The target was a MliC family protein from Burkholderiales.

Target sequence: MRRPGRAGAAGACAHSGPAATAPERVVRYACDRGETLEVRYRSHPDVAVLSYHGQRFELPIQPSGSGFAYGDGRHNLRGKGDALTLEVGRMVPLQCTAQP

Starting antibody Fv, numbered sequentially along each chain: VH: DVQLQESGPSLVKPSQTLSLTCSVTGDSITSLPWSWIRKFPGNRLEYMGYVYTSGDTYYNPSLKSRISITRDTSKNQYYLDLNSVTTEDTATYYCANFDGDYWGQGTLVTVSA VL: DIVLTQSPATLSVTPGNSVSLSCRASQSIGNYLHWYQQKSHESPRLLIKFASTLESGIPSRFSGSGSGTDFTLSINSVETEDFGMYFCQQGLLLPITFGGGTKLEIK

In silico complex, binder last:
């Protein structure tokens, strides 16, 4: 005697995939020389999205002994607390402070 | 494989405007910041200014309002204009990307009556 | 403006010997000090960036050291192709400034 009505495992997925990554943290900076910039800090993967002079750069996390560091070899962000330094190649570094 | 070449007059009279062109091949001029640097007789180098990828400019205060750096993205060229020249502006003028990875060959401009 | 003082003004050396070139800054510039070479009839060529980082394609006989106000470019076993002018440049503060140069010449 066959038992009708056993639902196959098809059609029910126990999960829809990984949970969404943590929300990004957006920080605006006031910098020397009247400059401003914005950094979007993301996780999984750990990257910083720099907005500077109307251009966007995705900067992977880098090793840091203190504070944080992100960079793609040409654009480098280094920071601790509210302080941020932007280096672009050999341009004069931009010293920045997070805005409230 | 970026290459830069300066062009313009080799002789300019005092009080005139010195105008130079830098022609860039191998990359778009909107991809990098570009600069002008000059070397005086006696080997003194002066960083004149640059145009950033956004088109914003920086000028050395020693040149005050005499300097203008502009670009034409359709020609892939950027320009130096130096107004009201004197014999003290006699120098070899270089175009270069800001990082100094790529330089033109330099062009000697003599300012003489 | 930050003044960079290079010494000596001229340095005569026999190929195969080693030399050191000095650059002193009028105030601390951290490691924002870069070195260029310029041979006769050529454009400047970046050698060392950030005081001690060798630019890609530059021979390993070149090295840089120092931080703050005192910086040194060293050339181990000078080759004939190394003769020419050497300039330091600071990149910490605007305006960007250069040293007066050291001429390296054959003895």
């Amino acid at each position: 005697m066959r038992r009708p009505g056993r639902a196959g495992a098809a059609g029910a997925c126990a999960h829809s995939g990984p949970a969404a990554t943590a929300p990004e943290r957006v920080v605006r900076y006031a910098c020397d020389r009247g400059e401003t910039l914005e950094v979007r800090y993301r996780s999984h993967p750990d990257v910083a999205v720099l907005s500077y002079h109307g251009q966007r750069f995705e900067l992977p996390i880098q090793p840091s002994g203190s504070g944080f560091a992100y960079g793609d070899g040409r654009h480098n962000l280094r920071g601790k607390g509210d302080a941020l330094t932007l280096e672009v190649g050999r341009m004069v570094p931009l010293q920045c402070t997070a805005q409230p | 494989d970026v290459q830069l070449q300066e062009s313009g007059p080799s002789l300019v009279k005092p009080s005139q405007t010195l105008s130079l062109t830098c022609s860039v091949t191998g990359d778009s001029i909107t991809s990098l910041p570009w600069s002008w640097i000059r070397k005086f007789p006696g080997n003194r180098l002066e960083y004149m200014g640059y145009v950033y990828t956004s088109g914003d400019t920086y000028y050395n205060p020693s040149l005050k309002s005499r300097i203008s750096i502009t670009r034409d993205t359709s020609k892939n060229q950027y320009y130096l204009d130096l107004n009201s020249v004197t014999t003290e502006d006699t120098a070899t003028y270089y175009c270069a990307n800001f990082d100094g990875d790529y330089w033109g060959q330099g062009t000697l401009v003599t300012v003489s009556a | 403006d930050i003044v960079l003082t290079q010494s000596p003004a001229t340095l005569s050396v026999t190929p195969g010997n080693s030399v050191s070139l000095s650059c002193r800054a009028s105030q601390s510039i951290g490691n924002y000090l870069h070195w260029y070479q310029q041979k006769s009839h050529e454009s400047p060529r970046l050698l060392i960036k950030f005081a001690s980082t060798l630019e890609s394609g530059i021979p390993s006989r070149f090295s840089g050291s120092g931080s703050g106000t005192d910086f040194t470019l060293s050339i181990n076993s000078v080759e004939t192709e190394d003769f020419g002018m050497y300039f330091c440049q600071q990149g910490l503060l605007l305006p960007i400034t250069f040293g007066g140069g050291t001429k390296l010449e054959i003895k």

All structures and outcomes here were predicted by computation, and none was measured.

The first variant carried light-chain Y32T. In CDR-L1, Tyr32 had hydrogen-bonded to target Glu87 and rested against Pro93. The verdict on predicted binding was much worse, and no reliable pose emerged. Threonine was probably too short to replace the ring and its hydroxyl.

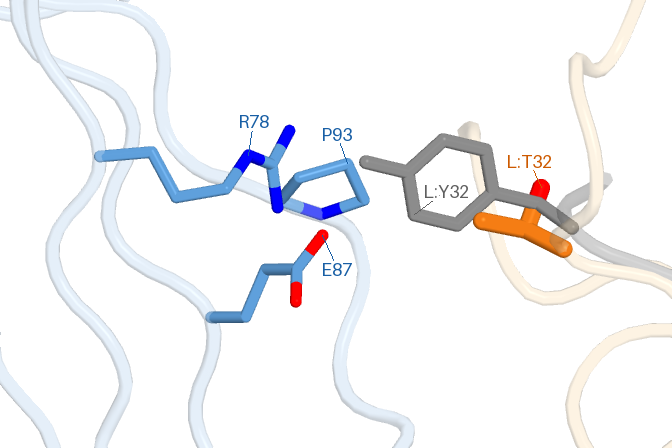
Light-chain Y32T near target Arg78, Glu87 and Pro93, with the old side chain gray, the new one orange and target residues blue. Here and below, any dashes link polar atoms that lie close in one sampled model; the text counts only contacts that most of the models share.

Heavy-chain P33M replaced a CDR-H1 proline that only grazed target Met91. Judged against the running best, it greatly diminished predicted binding. The model could not place the variant with confidence, leaving no contacts to explain why.

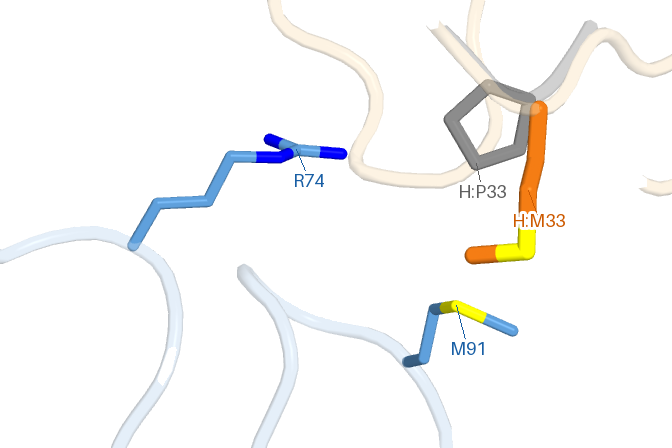
Heavy-chain P33M near target Arg74 and Met91.

The next variant combined heavy-chain F98W with light-chain Y32I and L92V. In CDR-H3, Phe98 had packed against target Arg90 and Met91. Light-chain Tyr32 had held target Glu87 and Pro93, while Leu92 in CDR-L3 brushed Val92 and Pro93. Engagement was predicted to be severely impaired, with no dependable pose. The bulkier tryptophan or the lost tyrosine could have contributed, but neither was isolated.

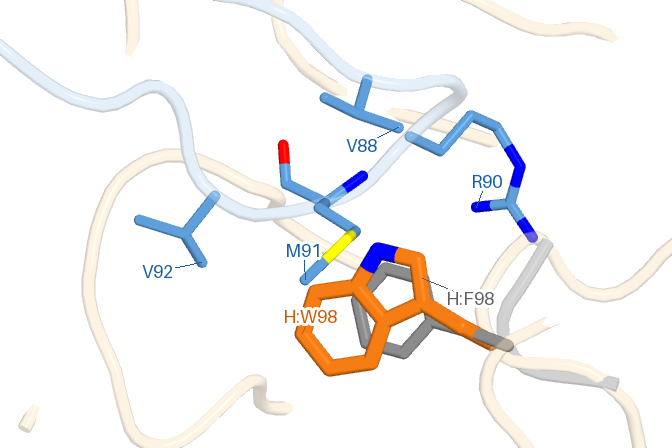
Heavy-chain F98W near target Val88, Arg90, Met91 and Val92.

Heavy-chain T30I came with light-chain Y32I and G91A. Thr30 in CDR-H1 had skimmed target Gln55, Tyr32 had contacted target Glu87 and Pro93, and Gly91 in CDR-L3 had lightly touched target Met91, Val92 and Pro93. The set strongly destabilized the modelled complex, and no pose was trustworthy. Every variant lacking light-chain Tyr32 had fared badly, suggesting a need for it, although only Y32T tested that alone.

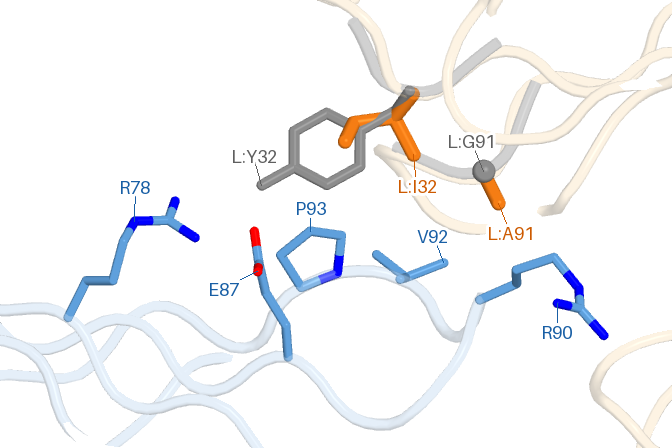
Light-chain Y32I and G91A near target Glu87, Arg90, Val92 and Pro93.

Light-chain F50L changed a CDR-L2 ring that lay against target Arg90. Predicted binding worsened sharply, and the pose became uncertain. A flat aromatic face probably suited the arginine better than a branched leucine did.

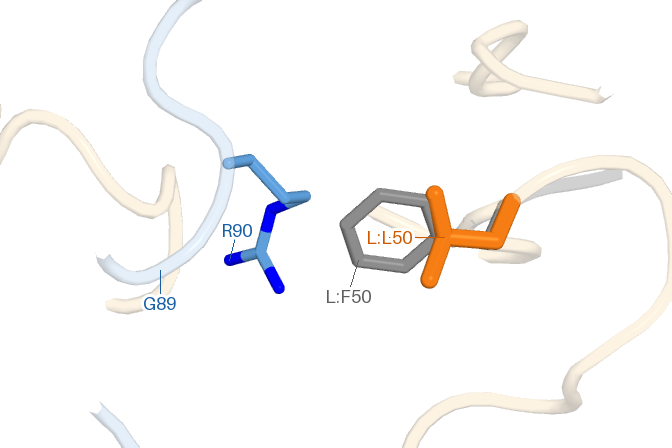
Light-chain F50L near target Gly89 and Arg90.

Heavy-chain D56N altered a CDR-H2 aspartate that hydrogen-bonded to and packed against target His53. It conferred improved predicted binding, and the variant became the running best. Asn56, similar in shape but uncharged, kept the packing without the hydrogen bond. The contacts did not explain the gain.

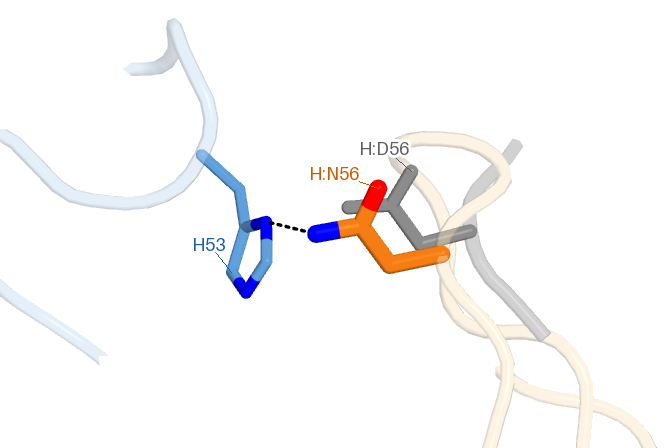
Heavy-chain D56N beside target His53.

On that background, heavy-chain Y52M replaced a CDR-H2 ring nestled against target Tyr52, His53 and Met91. Engagement was expected to be roughly preserved, and the mutation was not kept. Met52 lay against target Arg33 and Glu35 instead. Heavy-chain Tyr50, Ser54 and Asn56 gained hydrogen bonds to target Arg33, Glu35 and the Gly34 backbone, respectively. These apparently offset the loss of packing on target Met91 and of the bond from heavy-chain Ser54 to target His53.

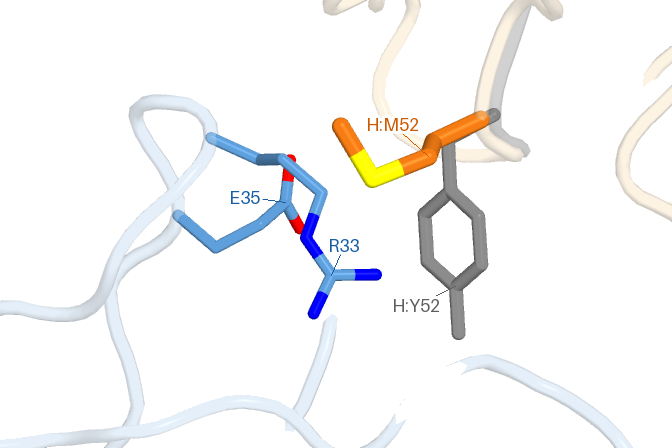
Heavy-chain Y52M near target Arg33 and Glu35.

Heavy-chain P33M was then tried with Asn56 in place, where Pro33 packed against target Met91. It greatly destabilized the predicted complex, again leaving no credible pose. Methionine may have been hard to accommodate among these particular neighbors.

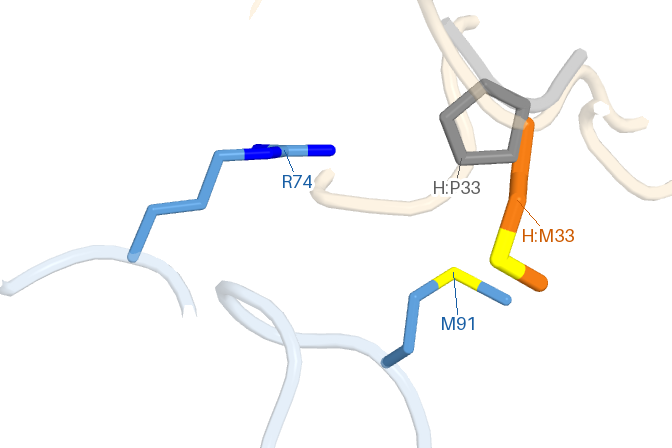
Heavy-chain P33M on the D56N background, near target Arg74 and Met91.

Another variant joined heavy-chain P33M, S54D and F98M. Pro33 had packed against target Met91, Ser54 in CDR-H2 had packed against and hydrogen-bonded to target His53, and the Phe98 backbone had bonded to target Arg90. Predicted binding improved, and all three mutations entered the running best. Met33 reached target Tyr52 and Met91, Met98 also packed against Met91, and Asp54 retained the His53 contacts. Heavy-chain Tyr52 exchanged packing on target Tyr52 for a hydrogen bond to Glu35, and heavy-chain Thr53 settled against target Gln55. Replacing rigid Phe98 with a flexible methionine may have made room for Met33, but no single mutation could be credited.

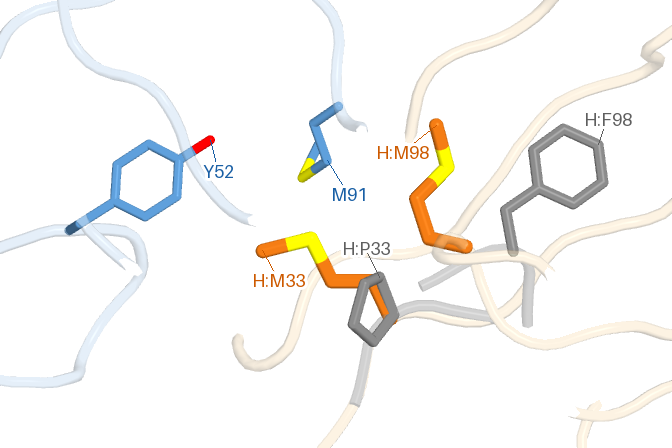
Heavy-chain F98M and P33M near target Tyr52 and Met91.

Heavy-chain D99S removed a CDR-H3 aspartate that formed a salt bridge with target Arg74 and backbone-mediated hydrogen bonds with Arg90. Against the running best, predicted binding was greatly diminished. Ser99 made no lasting contact and the pose shifted, breaking hydrogen bonds from heavy-chain Tyr52 and Thr53 and light-chain Tyr36 to target Glu35, Gln55 and Arg90, respectively. The salt bridge probably anchored this particular arrangement.

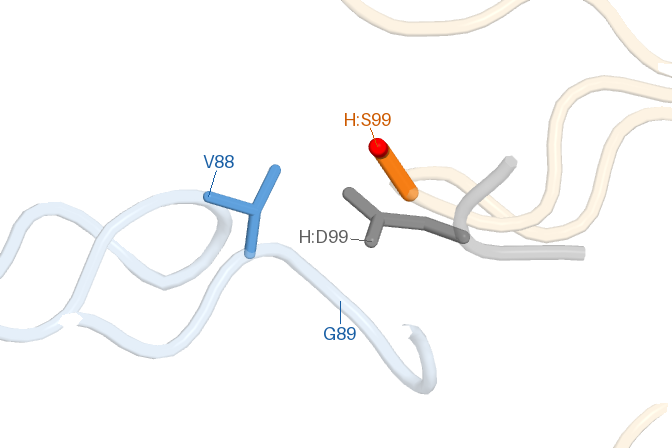
Heavy-chain D99S near target Val88 and Gly89.

Heavy-chain I29G stripped the side chain from a CDR-H1 residue with no persistent target contact. Engagement was predicted to be enhanced, and the variant became the running best. The Gly29 backbone hydrogen-bonded to target Gln55, and heavy-chain Asp99 gained a bond to target His75, while heavy-chain Tyr52 lost its bond to Glu35. Glycine's backbone freedom likely let the loop turn toward the target strand carrying Gln55.

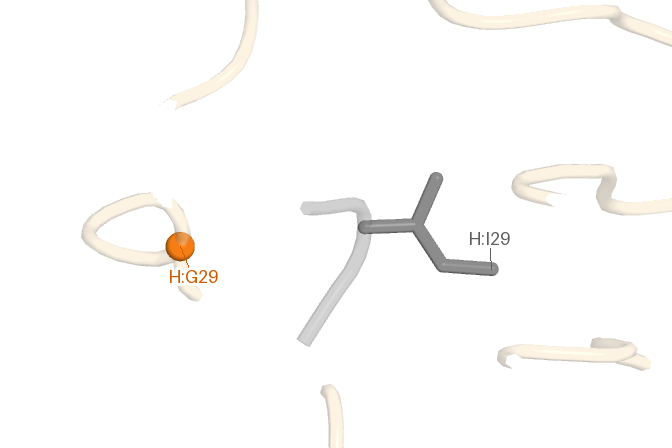
Heavy-chain I29G, with no target residue close enough to draw.

Heavy-chain M33P, D54I and N56D were made together. Met33 had packed against target Val88 and Met91, while Asp54 and Asn56 each hydrogen-bonded to and leaned on target His53. The combination severely destabilized the modelled complex, and no reliable pose was found. Proline had less reach and isoleucine no polar side chain to offer the histidine, but their effects could not be separated from that of N56D.

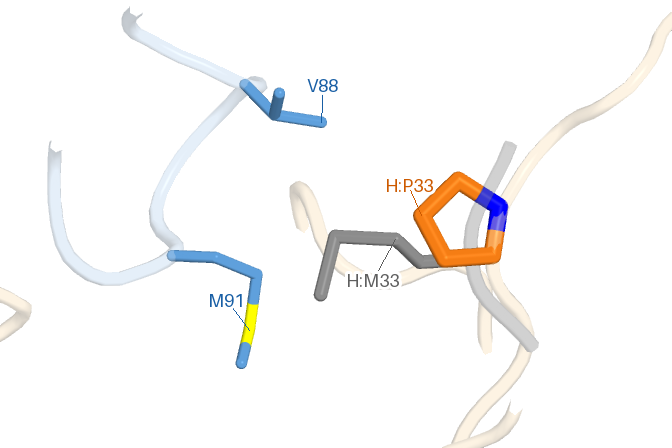
Heavy-chain M33P near target Val88 and Met91.

Heavy-chain T30R and D99S were combined with light-chain L93K. Thr30 had grazed target Gln55, Phe57, Arg74 and His75. Asp99 had packed against target Arg74, His75 and Val88 and hydrogen-bonded to His75, while Leu93 in CDR-L3 brushed target Val92. Predicted binding held about steady, and the set was not kept. Arg30 and Lys93 stayed peripheral, and Ser99 touched and hydrogen-bonded to target Arg74. A new salt bridge from heavy-chain Asp27 to Arg74 may have offset the lost packing of heavy-chain Leu32 on target Val88 and light-chain Phe50 on target Glu87.

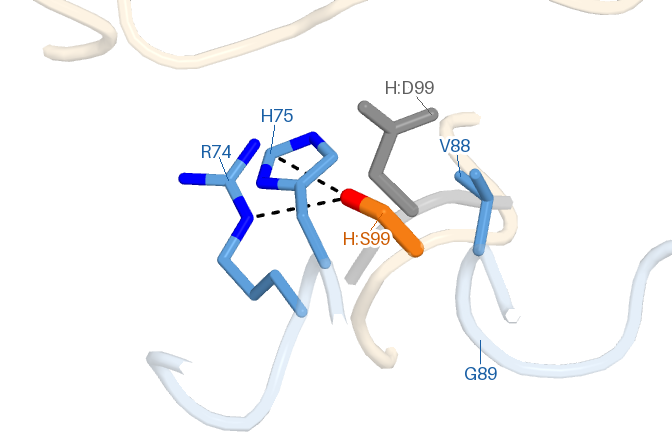
Heavy-chain D99S from the combined variant, near target Arg74, His75, Val88 and Gly89.

Heavy-chain D99S was next made alone, removing the same aspartate from beside target Arg74, His75 and Val88. It conferred essentially no change in predicted binding and was not adopted. Ser99 rested against target Arg74, and heavy-chain Leu32 lost contact with target Val88. With Gly29 present, Asp99 no longer formed its salt bridge, which may explain why serine was now tolerated.

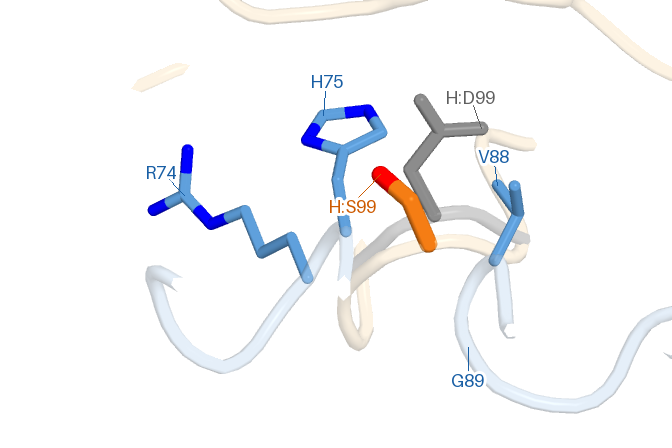
Heavy-chain D99S alone, near target Arg74, His75, Val88 and Gly89.

Light-chain Q89D, G91P and L92V all fell in CDR-L3. Gln89 had hydrogen-bonded to the backbone of target Arg90, Gly91 had skimmed the target from Arg90 to Pro93, and Leu92 had brushed target Val92. Engagement was expected to be heavily impaired. Asp89 made no stable contact, Val92 only grazed target Arg33 and Val92, and Pro91 pressed against target Met91. Heavy-chain Ser31, Met33 and Tyr47 lost their contacts with target Gln55, Val88 and Met91, respectively. The shorter aspartate and a crowding proline were plausible causes, though neither was tested alone.

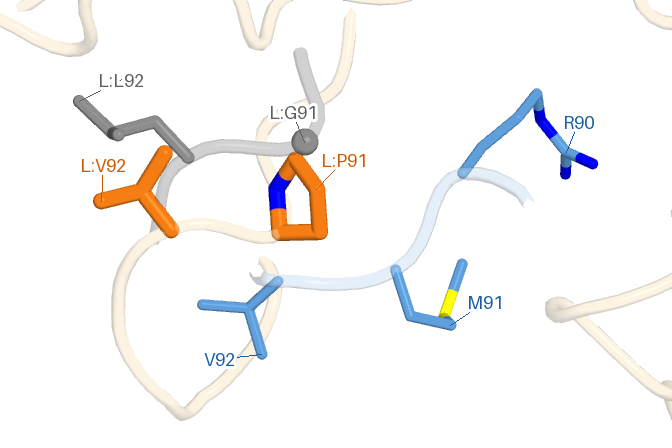
Light-chain G91P and L92V near target Arg90, Met91 and Val92.

Heavy-chain G29A added a methyl group where the glycine backbone bonded to target Gln55. It destabilized the predicted complex and was dropped. Ala29 only brushed Gln55, heavy-chain Thr53 lost its packing there, and heavy-chain Asp99 lost its bond to target His75. Like isoleucine, alanine probably hindered the loop conformation that glycine allowed.

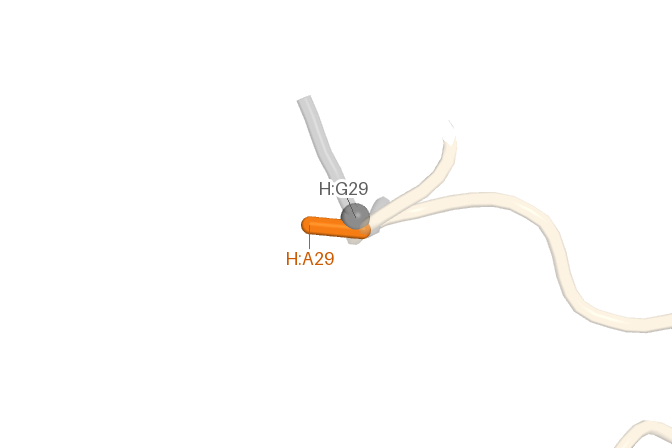
Heavy-chain G29A, with no target residue close enough to draw.

The overall best design carried heavy-chain I29G, P33M, S54D, D56N and F98M, with the light chain unchanged. It had a confidently modelled interface and was predicted to bind far better than the start.

Final sequence: VH: DVQLQESGPSLVKPSQTLSLTCSVTGDSGTSLMWSWIRKFPGNRLEYMGYVYTDGNTYYNPSLKSRISITRDTSKNQYYLDLNSVTTEDTATYYCANMDGDYWGQGTLVTVSA VL: DIVLTQSPATLSVTPGNSVSLSCRASQSIGNYLHWYQQKSHESPRLLIKFASTLESGIPSRFSGSGSGTDFTLSINSVETEDFGMYFCQQGLLLPITFGGGTKLEIK

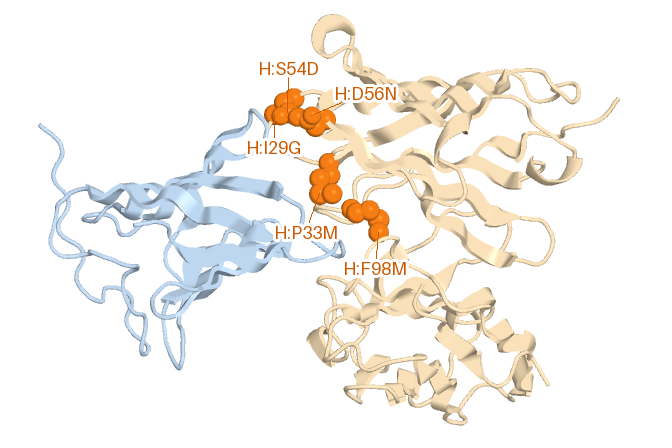
The whole final complex, with the target pale blue, the binder pale orange and side chains that differ from the start as orange spheres.

The predictions favored a binder that enclosed the target loop from Arg90 to Pro93. Target Arg90 took a salt bridge from heavy-chain Asp101, hydrogen bonds from the CDR-H3 backbone and light-chain Tyr36 and Gln89, and packing from light-chain His34 and Leu46. Target Met91 suited hydrophobic neighbors: heavy-chain Met33, Tyr47, Tyr50 and Met98, and light-chain Ile96. Aromatic rings were preferred at light-chain 32 and 50, which ended up against target Pro93 and Glu87.

Beside that loop, the models favored polar heavy-chain Asp54 and Asn56 at target His53, glycine at heavy-chain 29 for a backbone bond to target Gln55, and hydrophobic heavy-chain Leu32 against target Tyr52, Phe57 and Val88. They disfavored smaller, nonaromatic residues at light-chain 32 and 50, a side chain at heavy-chain 29, the combined CDR-L3 changes, and heavy-chain Met33 without its accompanying mutations. Heavy-chain Asp99 appeared important only while it formed a salt bridge with target Arg74.